Minibinder design against a Bradyrhizobium transglutaminase N-terminal domain-containing protein

The target is a transglutaminase N-terminal domain-containing protein from an unclassified Bradyrhizobium.

Target sequence: MIYDIRHVTTYEYENPVSFARCTLRLEPRSGGGQELISHHVEIRPRPAERNVRRDFFGALTESVVIEAAHRNLQIDSRSRVS

Starting binder sequence: GKKERVVRIKLGFDPEKYGISLSEIQKYGMREFVSYIIKVLKENSDLEKARELIEKRLEEIYEEAFKKAKKKSKHPAFPFVELEVRVRN

All structures and binding effects here are computed by a model, and none is measured.

When I25→L/V81→N is applied in the first trial, predicted binding is unchanged from the template, the best design so far and initially the starting binder. On the binder's second strand, I25 packs against target Y11, C22 and L73 and pairs with the T23 backbone, whereas leucine keeps only Y11. N81, on the third strand, gains a hydrogen bond to target H7, while binder Y62 loses its bonds to H7 and T9. Gains and losses may offset each other, and the template stays.

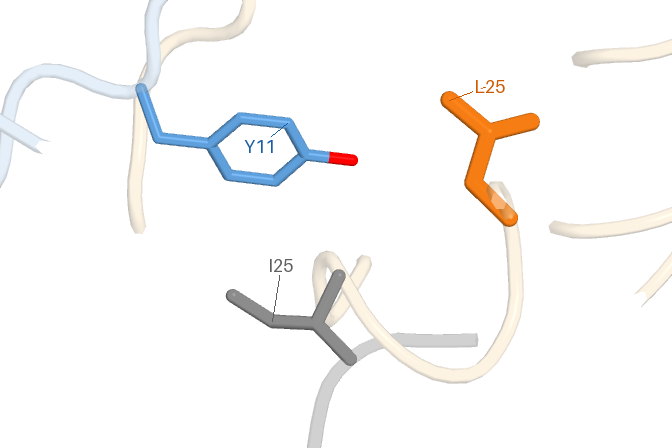
I25→L beside target Y11, with the old binder laid onto the new pose; the old side chain is gray, the new one orange and target residues blue. Only one of the repeated predictions is pictured each time, with dashes for its possible hydrogen bonds; the description keeps to bonds found in a majority of the models.

For I20→V/R86→Q, the model expects binding to hold, and neither mutation is kept. The shorter valine no longer reaches target Y11 from the binder's loop, a contact that appears dispensable. Position 86 pairs with target D4 through backbone hydrogen bonding, which glutamine provides as well as arginine does.

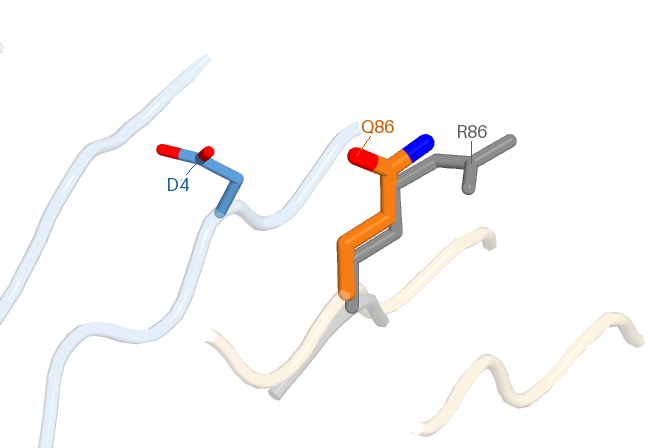
R86→Q beside target D4.

E32→G/R88→M does essentially nothing to predicted binding, so the template stands. Two salt bridges disappear, from E32 on the binder's first helix to target R29 and from R88 on its third strand to target D4. Methionine still pairs with the target's I2 backbone, packs against D4 and removes a positive charge near target R80. That relief may compensate, or the bridges may simply contribute little.

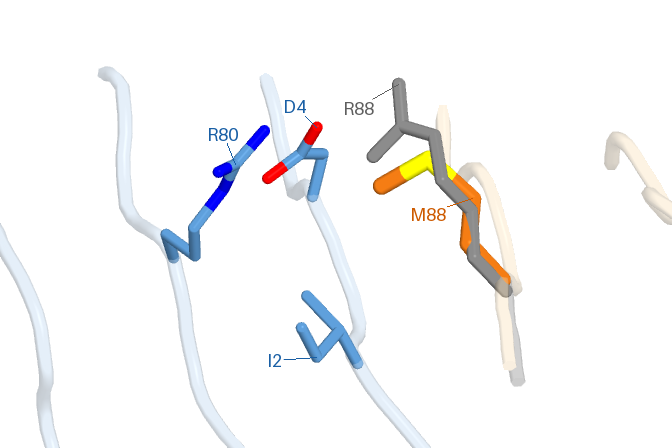
R88→M with target I2, D4 and R80.

With M30→F/L83→I, the binder likely ranks alongside the template, which is retained. Phenylalanine on the first helix covers target H7 and L26 as methionine does, and isoleucine on the third strand takes over leucine's contact with H7. This patch seems to accept more than one hydrophobic shape.

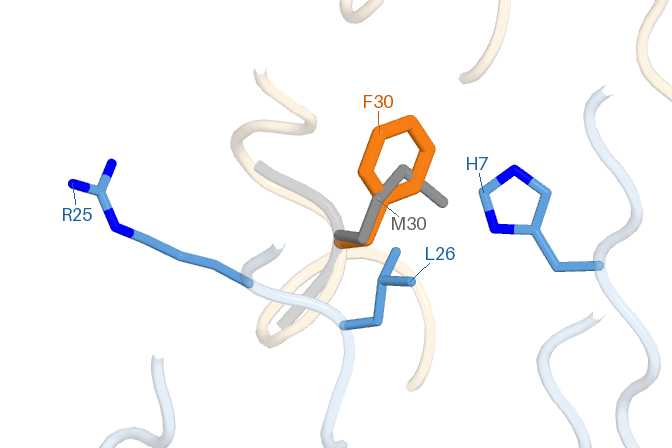
M30→F with target H7, R25 and L26.

When I38→M/F80→Y is applied, binding should stay about the same, and the pair is set aside. The flexible methionine on the binder's first helix meets the same target residues as isoleucine: Y3, Q34 and V81. Tyrosine keeps the backbone pairing with target T10 and adds some packing against it, without evident benefit.

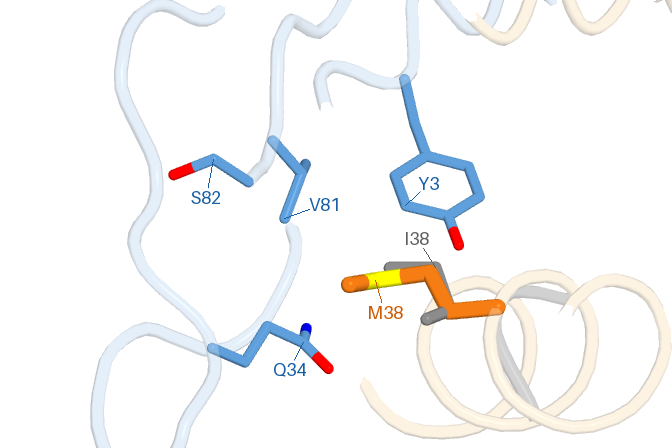
I38→M with target Y3, Q34, V81 and S82.

For E32→D/L83→Y, the model expects binding to fall, so both mutations are dropped. Aspartate preserves the salt bridge to target R29. Y83 reaches target I5 and hydrogen-bonds to H7, while binder Y62 loses its bonds to H7 and T9. The first trial loses those bonds too, without penalty, so they are an incomplete explanation. Since position 32 tolerates even glycine, crowding by the large ring at 83 is the likelier cause, though it is not tested alone.

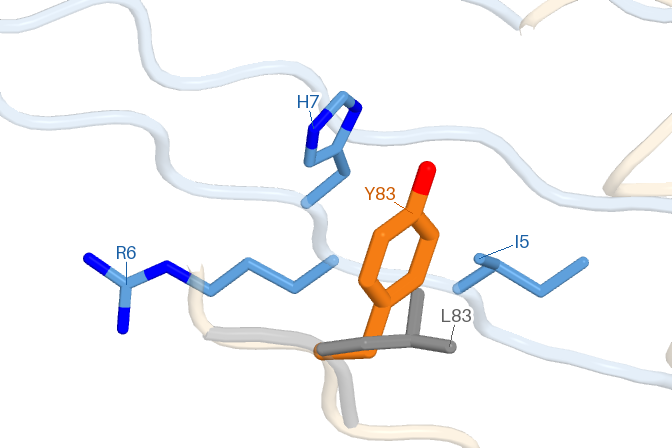
L83→Y with target I5, R6 and H7.

The F80→M/R86→K variant makes no real difference to computed binding and is not adopted. Both positions on the binder's third strand keep their backbone hydrogen bonds, to target T10 and D4 respectively. Those bonds need neither an aromatic ring nor arginine. Binder I20 slips off target Y11, again with no apparent cost.

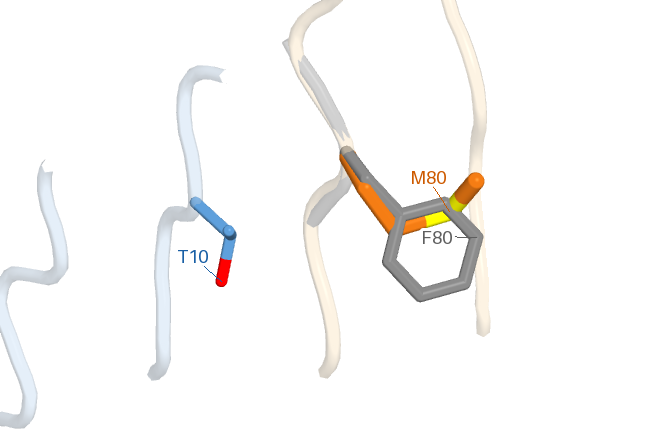
F80→M beside target T10.

With F78→I/E84→L, the binder is expected to rank level with the template, which stays in place. These residues pair with the backbones of target E12 and R6 before and after mutation. Even replacing an acid with a hydrocarbon opposite R6 goes unnoticed, which suggests that the strand pairing matters more here than charge.

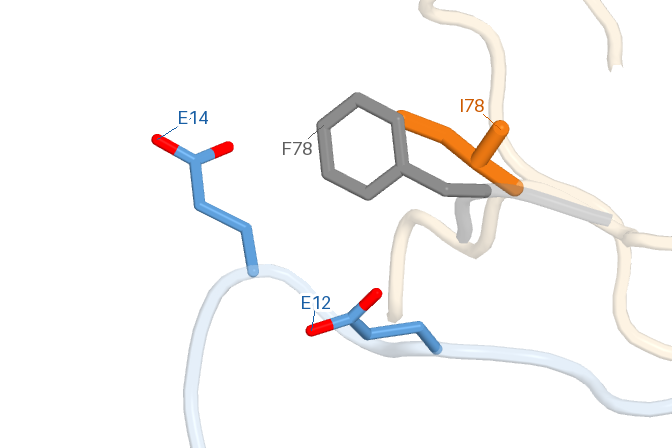
F78→I with target E12 and E14.

When E32→A/E82→N is applied, the predicted strength of the interaction persists, and the template is unchanged. Alanine cannot form the salt bridge to target R29, a second sign that the binder can do without it. Asparagine at 82 keeps the backbone pairing with target V8, which does not require glutamate's charge.

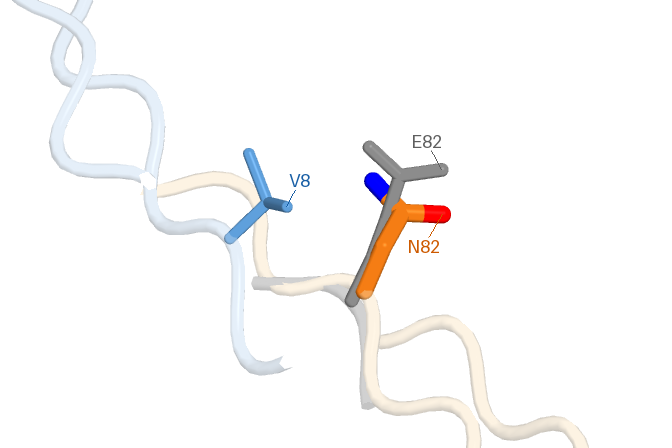
E82→N beside target V8.

For L22→A/A77→P, the model expects binding to rise, and this variant becomes the template. Both positions lie in binder loops near target Y13. L22 packs against target Y13 and V17, whereas alanine gives that up and hydrogen-bonds to Y13 through its backbone. Proline keeps the contacts of A77 with target Y11 and Y13. The smaller residue at 22 may let the loop settle closer, and proline may stiffen the approach to the third strand, but their contributions cannot be separated.

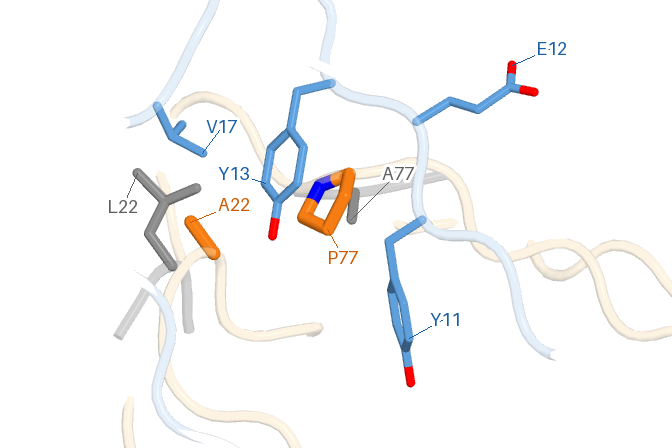
L22→A/A77→P with target Y11, E12, Y13 and V17.

K42→Y/P77→F reduces predicted binding relative to the new template and is discarded. K42 on the binder's first helix only grazes target Y3, and tyrosine there finds no stable partner. Phenylalanine still meets target Y11 and Y13, but the nearby binder segment rearranges. Q26 gains contacts with target T9 and L24, while A22 loses its bond to Y13 and I25 loses its contacts with R21 and C22. A bulky ring in place of proline plausibly disturbs this region, although Y42 may contribute.

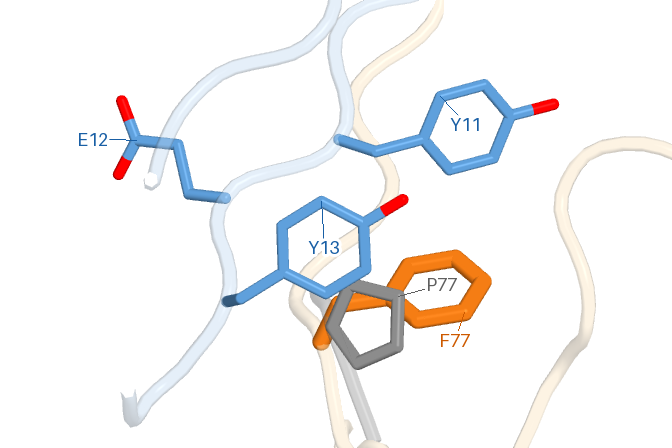
P77→F with target Y11, E12 and Y13.

With K27→Q/F80→Y, the binder likely ranks above the template, and it takes over that role. In the outgoing template, K27 on the second strand pairs with the backbones of target T23 and R25, hydrogen-bonds to T9 and packs against T9, L24, L26 and I75. Glutamine keeps all but I75 and adds a hydrogen bond to target Y11. Binder A22 switches from target Y13 to the R21 backbone, and binder S23 moves from R21 to F19.

A neutral amide may suit this partly hydrophobic site better than a charged amine. Y80 simply keeps the pairing with target T10 and appeared earlier in a neutral trial, so Q27 is the more probable source of the gain, though no variant isolates it.

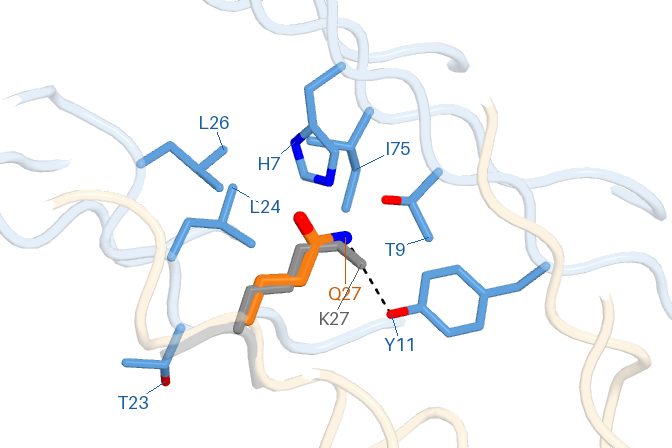
K27→Q with target H7, T9, Y11, T23, L24, L26 and I75.

When M30→Y/P77→M is applied, the modelled interaction weakens, and the template stays. Tyrosine still lies against target H7 and L26, and methionine against Y11 and Y13. The binder gains contacts with target E14 and V17, but Q27 loses its bond to Y11 and A22 its pairing with R21. Both trials that replace P77 rank lower, which suggests that a compact residue fits best. The hydroxyl of Y30 could also be unwelcome in a spot that accepts phenylalanine.

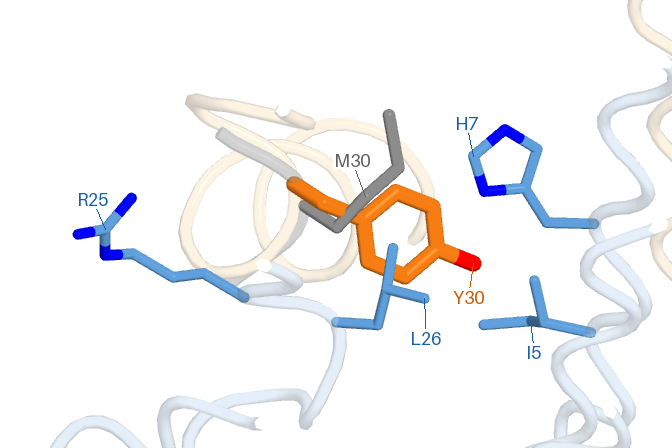
M30→Y with target I5, H7, R25 and L26.

For L41→M/Y62→I, the model expects binding to hold steady, and the mutations are not carried forward. Methionine on the binder's first helix only brushes target Y3, where leucine packs against it. Isoleucine on the second helix loses all of tyrosine's hydrogen bonding and packing with target H7 and T9. Binder I37 picks up target I5, which may compensate, but Y62 seems less important than its contacts imply.

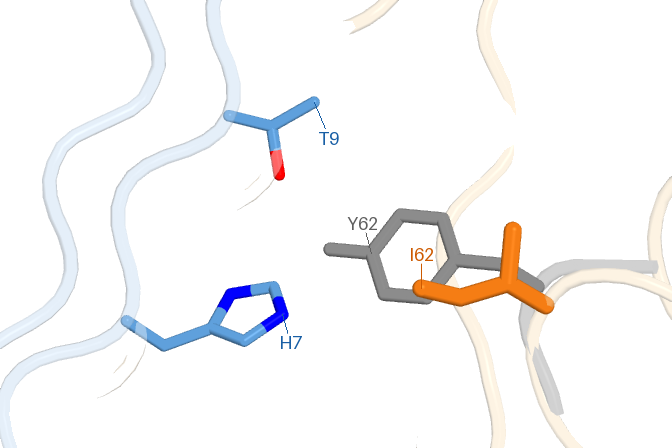
Y62→I with target H7 and T9.

The effect of Q26→L/E84→V on predicted binding is negligible, so the template remains. Position 26 on the binder's second strand only skims target T23 as either residue, leaving leucine little to pack against. Valine, whose branched side chain suits strands, preserves the backbone pairing with target R6. Binder A22 returns to target Y13 and S23 to R21, suggesting that this loop has comparable alternative arrangements.

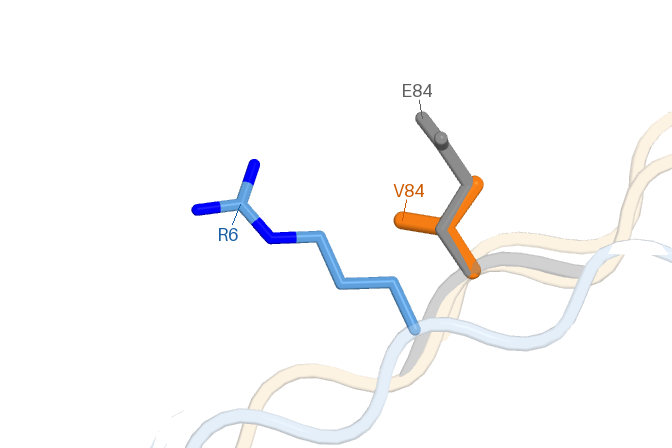
E84→V beside target R6.

With E82→N/E84→L, the binder likely ranks on a par with the template and does not replace it. The backbone hydrogen bonds to target V8 and R6 both survive. Each mutation has appeared in an earlier neutral trial, and removing both negative charges together again suggests that these side chains add little.

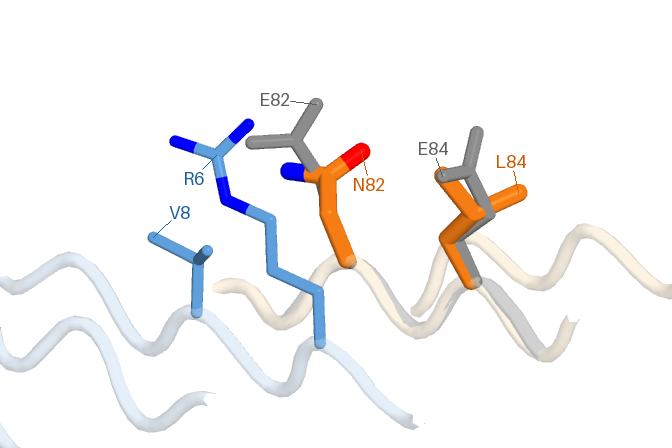
E82→N/E84→L with target R6 and V8.

When F78→N/V85→N is applied, predicted binding weakens sharply, and the variant is rejected. In the template, F78 pairs with the target's E12 backbone and V85 packs against I5. The model cannot place the variant reliably, so its contacts are unknown. Asparagine is polar and a poor strand former, so two copies may destabilize the binder's third strand, and N85 would also put an amide against hydrophobic I5. Either mutation, or both, could be responsible.

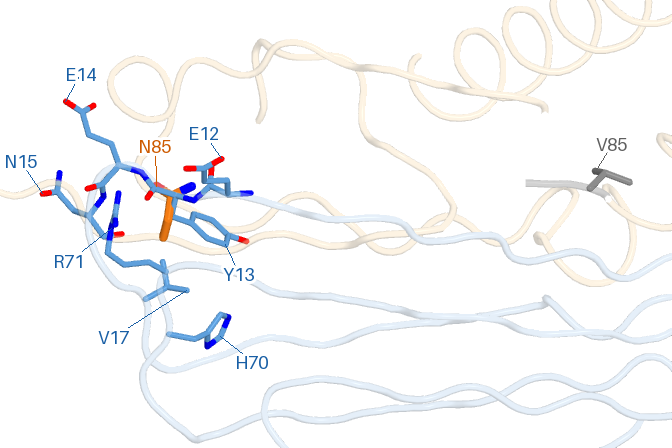
V85→N with the variant laid onto the earlier design's pose, and target E12, Y13, E14, N15, V17, H70 and R71 drawn.

The best design overall carries L22→A/K27→Q/A77→P/F80→Y. It is predicted to bind better than the starting binder, with a confidently modelled interface.

Final binder sequence: GKKERVVRIKLGFDPEKYGISASEIQQYGMREFVSYIIKVLKENSDLEKARELIEKRLEEIYEEAFKKAKKKSKHPPFPYVELEVRVRN

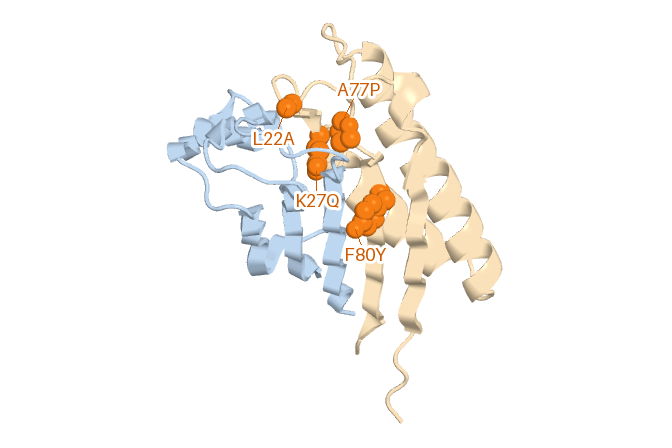
The final complex, with the target pale blue, the binder pale orange and side chains that differ from the start as orange spheres.

The predictions favor a binder that pairs with two target strands. Binder positions 78 to 88 run along target E12 to I2, while 25 and 27 pair with target R21, T23 and R25. The backbone-paired positions 80, 82, 84, 86 and 88 accept varied side chains, and the salt bridges to target D4 and R29 appear optional.

Hydrophobic binder residues cover the surface between these strands: methionine or phenylalanine at 30 and leucine or isoleucine at 83 against target H7, valine at 85 against I5, and isoleucine or methionine at 38 against Y3. Around target T9, Y11 and Y13, the model prefers a small residue at binder position 22, a neutral hydrogen-bonding glutamine at 27 and proline at 77. With the caveat that each was tested alongside another mutation, the changes to avoid are large residues at 77, tyrosine at 83 or 30, and above all asparagine at 78 and 85 together.